The binder covers an exposed strand of its target, a YheC/YheD family protein from Paenibacillus, along with a neighboring helix and nearby loops. Every structure and binding outcome here is computed, and none comes from an experiment.

Target: MVQKGIRLLLHKGRPFDIRVMVQRNLKGQWEATGVAGRVAHPLKVVTNGSQGGTIYPVEVLLRPYTSPEKRTALIAAMHDIGVKSARQLSTAYPGLQEIGVDLALDRHLKPWILEVNTAPDPCPFTKLKDRRMINRIVQYGKAYGRIYHLKCMKAKQGVV

Starting minibinder: MSLRDLFAALLSQYPDATVEVERRGNFLDLSVRSPELPEEAAARLVRFEFSDDDDDDDDERLEAFVRAFADLVKFQLEEARRRQ

Here is the predicted structure of the unmutated complex.
């Protein structure tokens, strides 16, 4: 019996996943506050959940596979999965303020949840040139009392 | 309801699925394997943290974590069946 795995999308021959950061906003509502792609370094694949890898804007990773309209819709769908996951978890896990959702996209552009982390590390978002995501993440975290230690020595900024 | 009873209820609708439990220090991680899921898409809910004082509060928080995990498993398996 052969189980078929996900045939992941590639960036320069390497598979990537997508991190969606989801937080309670200043009004207490769940909001997707960040989305970024991570291309895992081949030597670090065995350290799943590691802070390593090369961080890219998700749009850069999706550009070869999507029109601009499809790309916008896909990013919105990934945000929606993140927010729905947070809502579901918060009914069973009350006090939850943040999650990290790791998604994979298959060759049909369908997202799959790889992992939900109830204590996410937002440090990879510091590797994006656009600082709006990390600034919002820190702002929301500060409001509910989370102090982030933004040293991610294993993560790298991707060359775009 | 015990954790065993919660997992038995979840798995009754998904007879080929198995739940994996891993303790790593003071943390507990849950994952599921199923022939209906691609291996990379095994739903994981990670980093339940046991309290330092060992009171019964952990049992209630753990039950909530397991219930949240069951909801994630259901979501993933329903998506897999929709995509078949």

Mutations are always in the binder, and each variant is compared with the working design, the best so far.

What happens to binding with glutamate in place of Arg47, a loop residue that grazes target Thr118? It probably stays level. Glu47 hydrogen-bonds to target Asn117, but with no predicted benefit, and arginine stays.

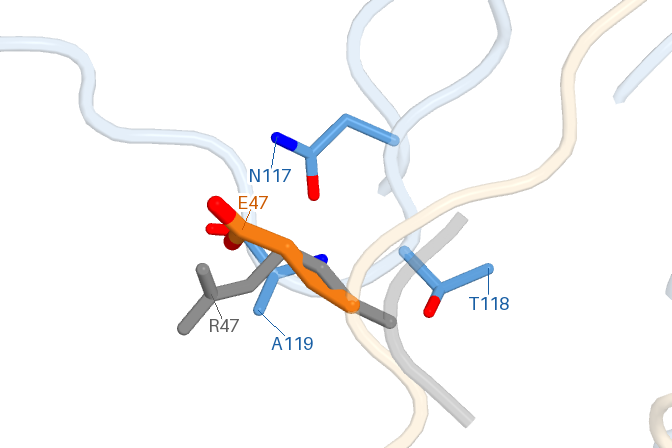
Glutamate (orange) in place of Arg47 (gray), with target Asn117, Thr118 and Ala119 (blue). Here and below, any dashes link polar atoms that lie close in one sampled model; the description keeps to bonds found in a majority of the models.

How would you classify histidine in place of Arg44, which lies in the third strand, rests against target Glu115 and pairs backbones with Val116? It is predicted to reduce affinity. No reliable pose emerges, so the cause is unclear.

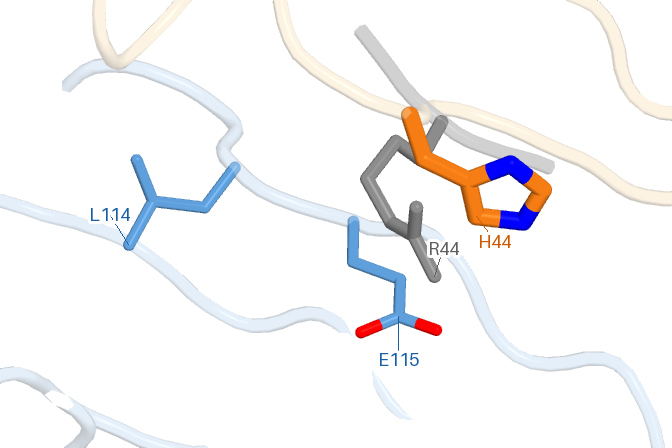
Histidine in place of Arg44, with target Leu114 and Glu115.

Can I order histidine in place of Phe48, a loop residue with no steady target contact, without worrying about losing binding? Yes, binding is predicted to improve, and this becomes the working design. His48 only brushes target Tyr93, Thr118 and Ala119, but the binder shifts, its Leu37 reaching target Trp112 and its Glu79 forming a salt bridge with Lys110. The gain may come from this repositioning.

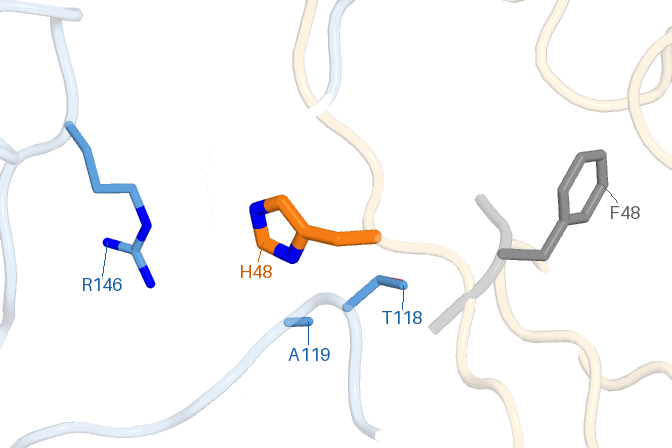
Histidine in place of Phe48, with the old binder overlaid on the new pose and target Thr118, Ala119 and Arg146.

What does lysine in place of Asp71, a second-helix residue lightly touching target Gln88, do to binding? Binding probably deteriorates. Lys71 still skims Gln88, but the pose shifts and binder residues 44 and 46 lose backbone hydrogen bonds to the target. Reversing the charge may unsettle the strand pairing indirectly.

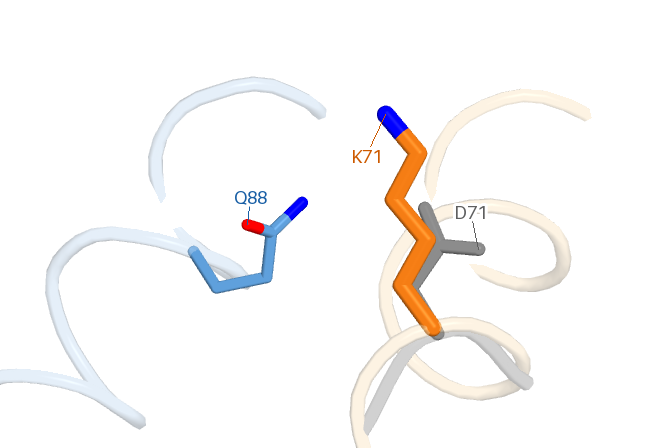
Lysine in place of Asp71, with target Gln88.

Is asparagine in place of Gln84, the last residue and one without a steady partner, enhancing, reducing or neutral? The prediction is neutral. Asn84 merely grazes target Gln3, as suits a peripheral position.

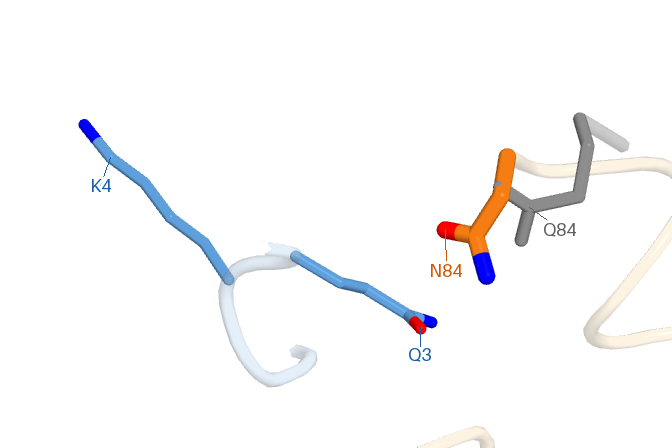
Asparagine in place of Gln84, with target Gln3 and Lys4.

Can I safely order alanine in place of Leu37, a loop residue against target Trp112, together with tryptophan in place of the free Gln84? No, binding likely drops. Ala37 still meets Trp112, Trp84 finds no partner, and binder Arg83 loses its salt bridge to target Asp106. Alanine may cover the ring less well, but either mutation could be responsible.

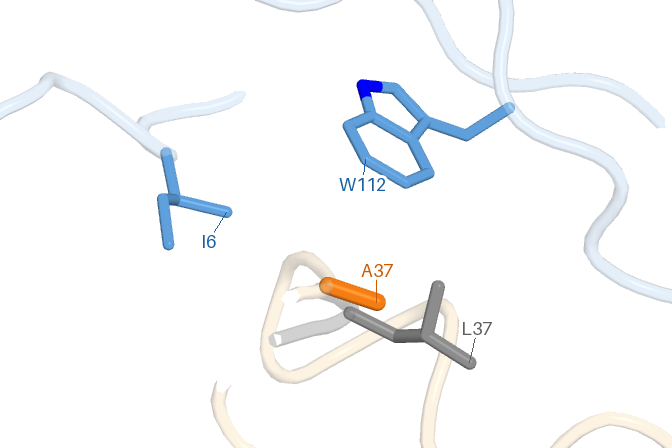
Alanine in place of Leu37, with target Ile6 and Trp112.

What happens with isoleucine in place of Val46, whose strand backbone bonds to target Thr118, plus methionine in place of Gln76, which hydrogen-bonds from the second helix to the backbone of target Ile113? Binding probably weakens. The pose shifts, Ile46 barely reaches Thr118, and Met76 keeps only packing against Ile113. Methionine cannot replace the amide's hydrogen bond, though both sites lose bonding and neither can be singled out.

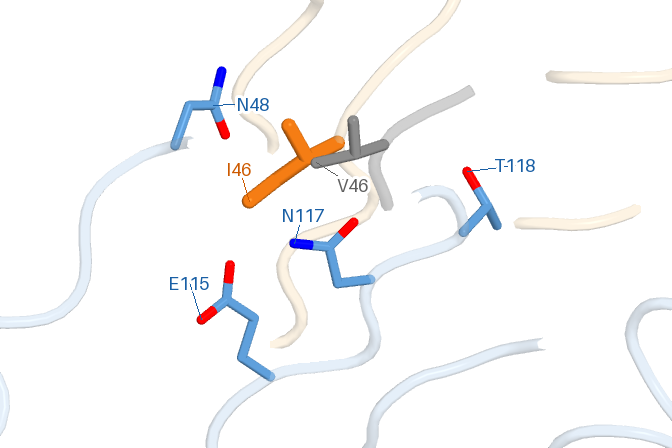
Isoleucine in place of Val46, with target Asn48, Glu115, Asn117 and Thr118.

How would you classify lysine in place of Arg44, backbone partner of target Val116, combined with phenylalanine in place of Leu72, which nestles against target Ser85, Gln88 and Leu89? It is predicted to reduce affinity sharply. There is no dependable pose. A rigid ring might crowd this helix contact, but the pair leaves the cause open.

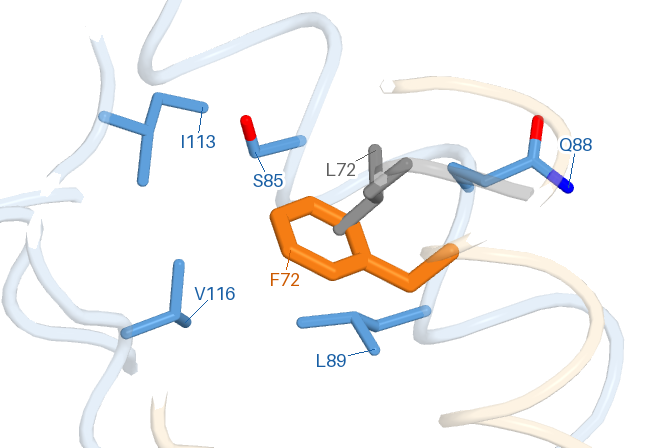
Phenylalanine in place of Leu72, with target Ser85, Gln88, Leu89, Ile113 and Val116.

Can I order asparagine in place of Leu45, a strand residue leaning on target Leu89, and keep binding? No, binding is expected to fall. Asn45 only skims target Leu114 through Val116, and binder Phe65 loses target Tyr93. A polar amide may be poorly suited to these hydrophobic surroundings.

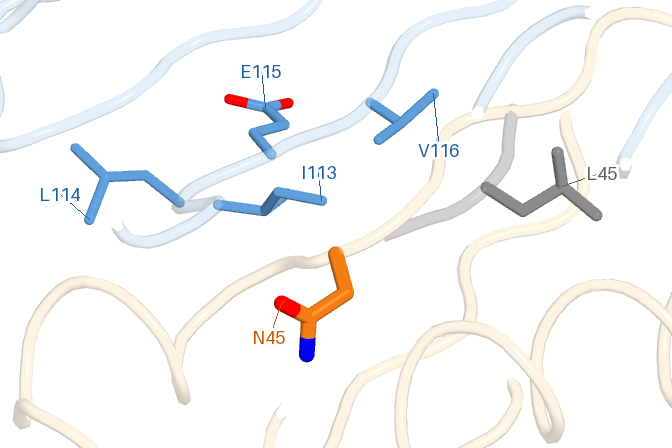
Asparagine in place of Leu45, with the old binder overlaid on the new pose and target Ile113 through Val116.

What happens with histidine in place of Arg44, still paired with target Val116, alongside aspartate in place of the unengaged Gln84? Binding probably holds level. His44 bonds to the backbone of target Ile113, binder Leu45 takes over the Val116 pairing, and Asp84 stays free. The strand seems able to slide, though the contacts do not explain why histidine fared worse earlier. Neither mutation is kept.

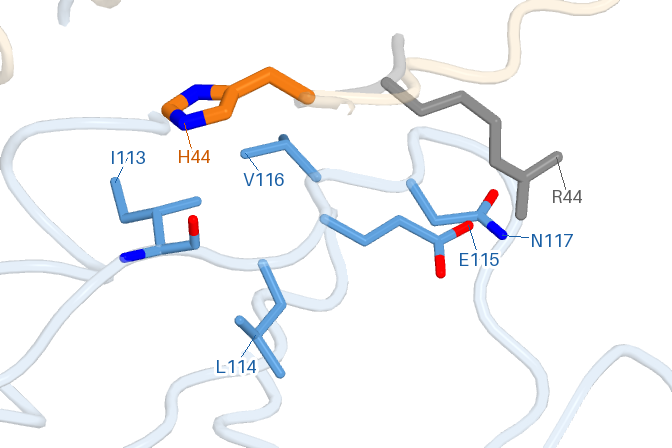
Histidine in place of Arg44, with target Ile113 through Asn117.

Which class fits aspartate in place of Glu36, a loop residue brushing target Ile6? It is computed to be neutral. Asp36 keeps the charge and the faint contact, so little changes locally.

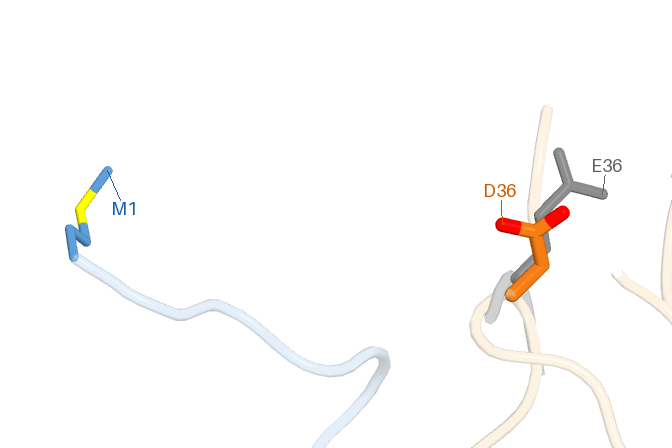
Aspartate in place of Glu36, with target Met1.

Is it safe to order alanine in place of Val21, in the first strand and without target contact, plus phenylalanine in place of Arg47, which grazes target Thr118? Yes, predicted binding improves greatly, and both enter the working design. Ala21 touches no target residue, while Phe47 lightly meets Tyr93. Binder Ala42 now pairs with target Val116, and binder Glu39 reaches Leu8 and Leu114. Better strand seating may explain the gain, but the credit cannot be divided.

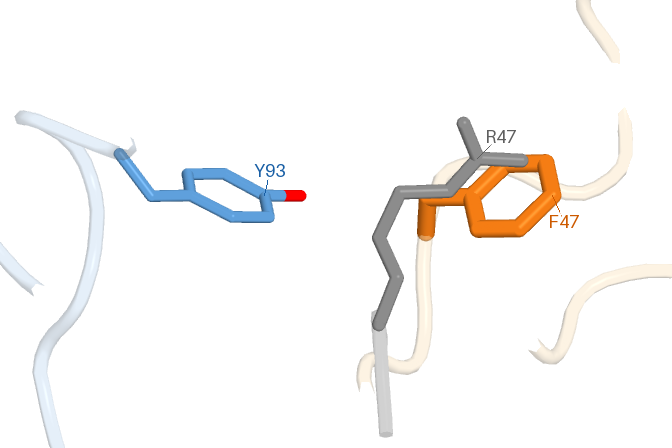
Phenylalanine in place of Arg47, with the old binder overlaid on the new pose and target Tyr93.

What happens with lysine in place of Arg44, whose backbone now bonds to target Val116 and Thr118? Binding probably stays the same, and arginine remains. Lys44 preserves the pairing and lies against target Glu115 and Asn117, apparently an adequate long, positive substitute. This casts suspicion on Phe72 in the earlier pair, although the background has changed.

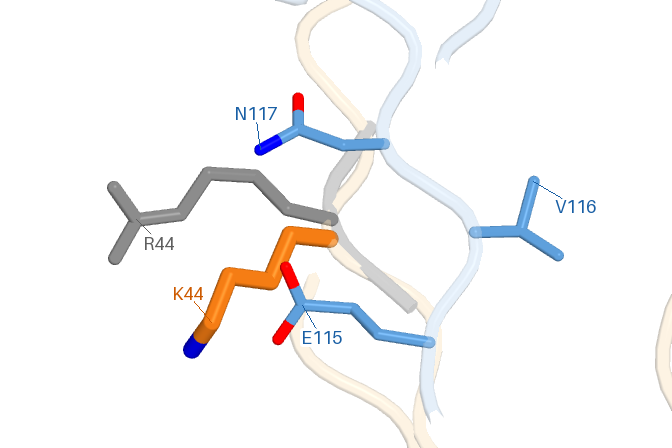
Lysine in place of Arg44, with target Glu115, Val116 and Asn117.

How would you classify valine in place of Ala41, a third-strand residue just touching target Ile113 and Leu114? It is predicted to enhance affinity and is carried forward. Val41 makes the same light contacts, and binder Glu79 gains target Trp112. Valine's preference for strands may help, since the contacts alone explain little.

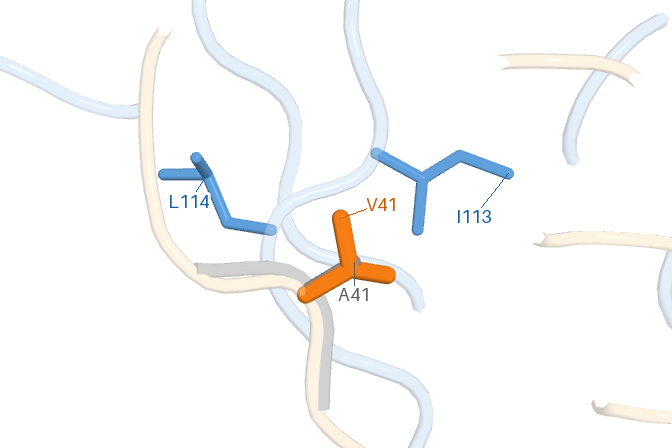
Valine in place of Ala41, with target Ile113 and Leu114.

Can I order alanine in place of Leu45, now pressed against target Tyr93 and Thr118, without losing binding? Yes, binding is expected to improve, and alanine joins the working design. Ala45 hardly touches Thr118, but binder Val46 gains a backbone hydrogen bond to Tyr93 and binder Phe65 settles against that ring. A small side chain may make room without asparagine's polarity.

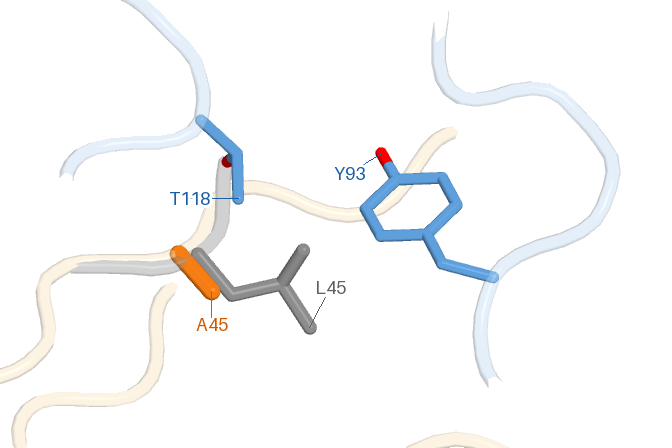
Alanine in place of Leu45, with target Tyr93 and Thr118.

What happens with methionine in place of Phe47, which now rests on target Tyr93? Binding probably deteriorates. Met47 holds no steady contact, and binder Phe65 loses Tyr93 too. This suggests an aromatic cluster that a flexible chain cannot maintain.

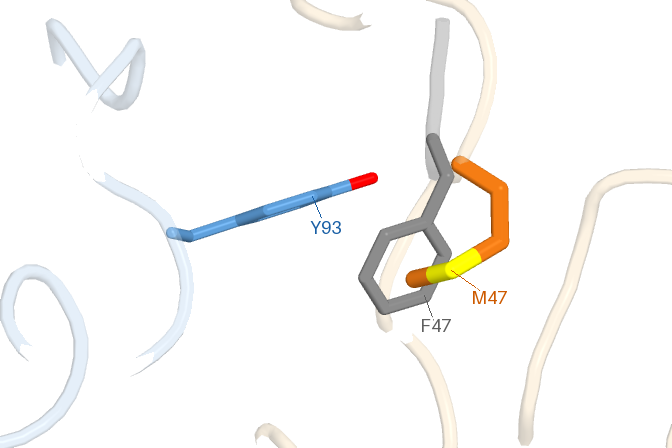
Methionine in place of Phe47, with target Tyr93.

Does leucine in place of Arg82, a second-helix residue with no lasting target contact, count as enhancing, reducing or neutral? It is predicted to be neutral and is not kept. Leu82 also stays clear of the target, which probably explains the indifference.

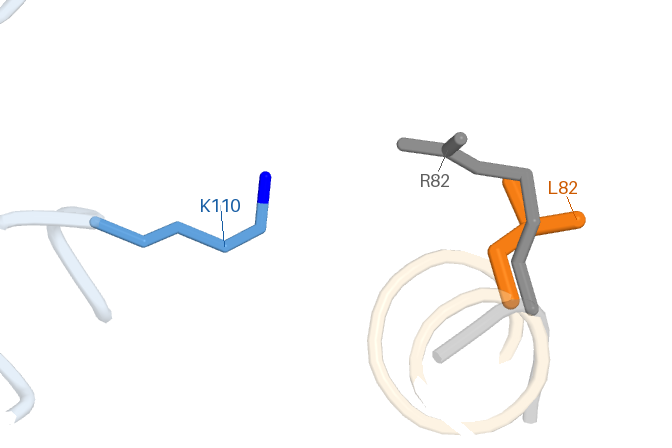
Leucine in place of Arg82, with target Lys110.

Can I order glutamate in place of Phe65, which packs from the second helix against target Leu89, Tyr93 and Thr118, without worry? No, predicted binding drops steeply. Glu65 contacts only target Ala92, while binder Phe47 loses Tyr93 and binder Phe69 loses Val116. A charge in this hydrophobic patch likely disrupts the whole cluster.

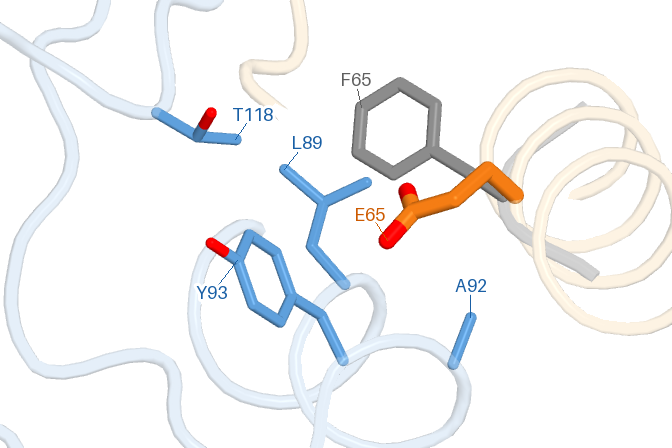
Glutamate in place of Phe65, with target Leu89, Ala92, Tyr93 and Thr118.

The best design carries Ala21, Val41, Ala45, Phe47 and His48. Its modelled interface is confident, and it is predicted to bind far better than the start.

Final minibinder: MSLRDLFAALLSQYPDATVEAERRGNFLDLSVRSPELPEEVAARAVFHEFSDDDDDDDDERLEAFVRAFADLVKFQLEEARRRQ

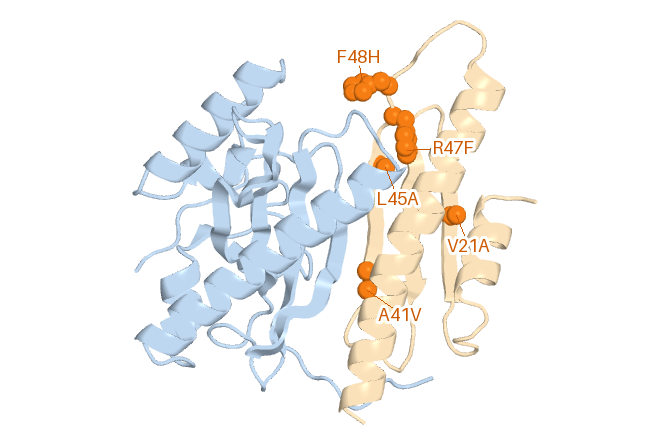
The final complex, with the target pale blue, the binder pale orange and the changed side chains as orange spheres.

The predictions favor a binder strand that pairs through residues 42, 44 and 46 with the target from Leu114 to Thr118. Along it they favor valine at 41, arginine or lysine at 44 beside target Glu115, and a small nonpolar residue at 45. Target Leu89 and Tyr93 call for hydrophobic cover from binder Phe47, Phe65 and Leu72, with histidine preferred over phenylalanine at 48. Farther along, binder Pro38 covers target Trp112, Gln76 bonds to the Ile113 backbone, and Glu79 and Arg83 complement target Lys110 and Asp106. Binder positions 36, 82 and 84 tolerate the single changes tried.

The predictions argue against glutamate at 65, asparagine at 45, methionine at 47 and lysine at 71. Extra bulk at 46 or 72, trimming Leu37 and losing the Gln76 amide also deserve caution, though each was tried only alongside another mutation.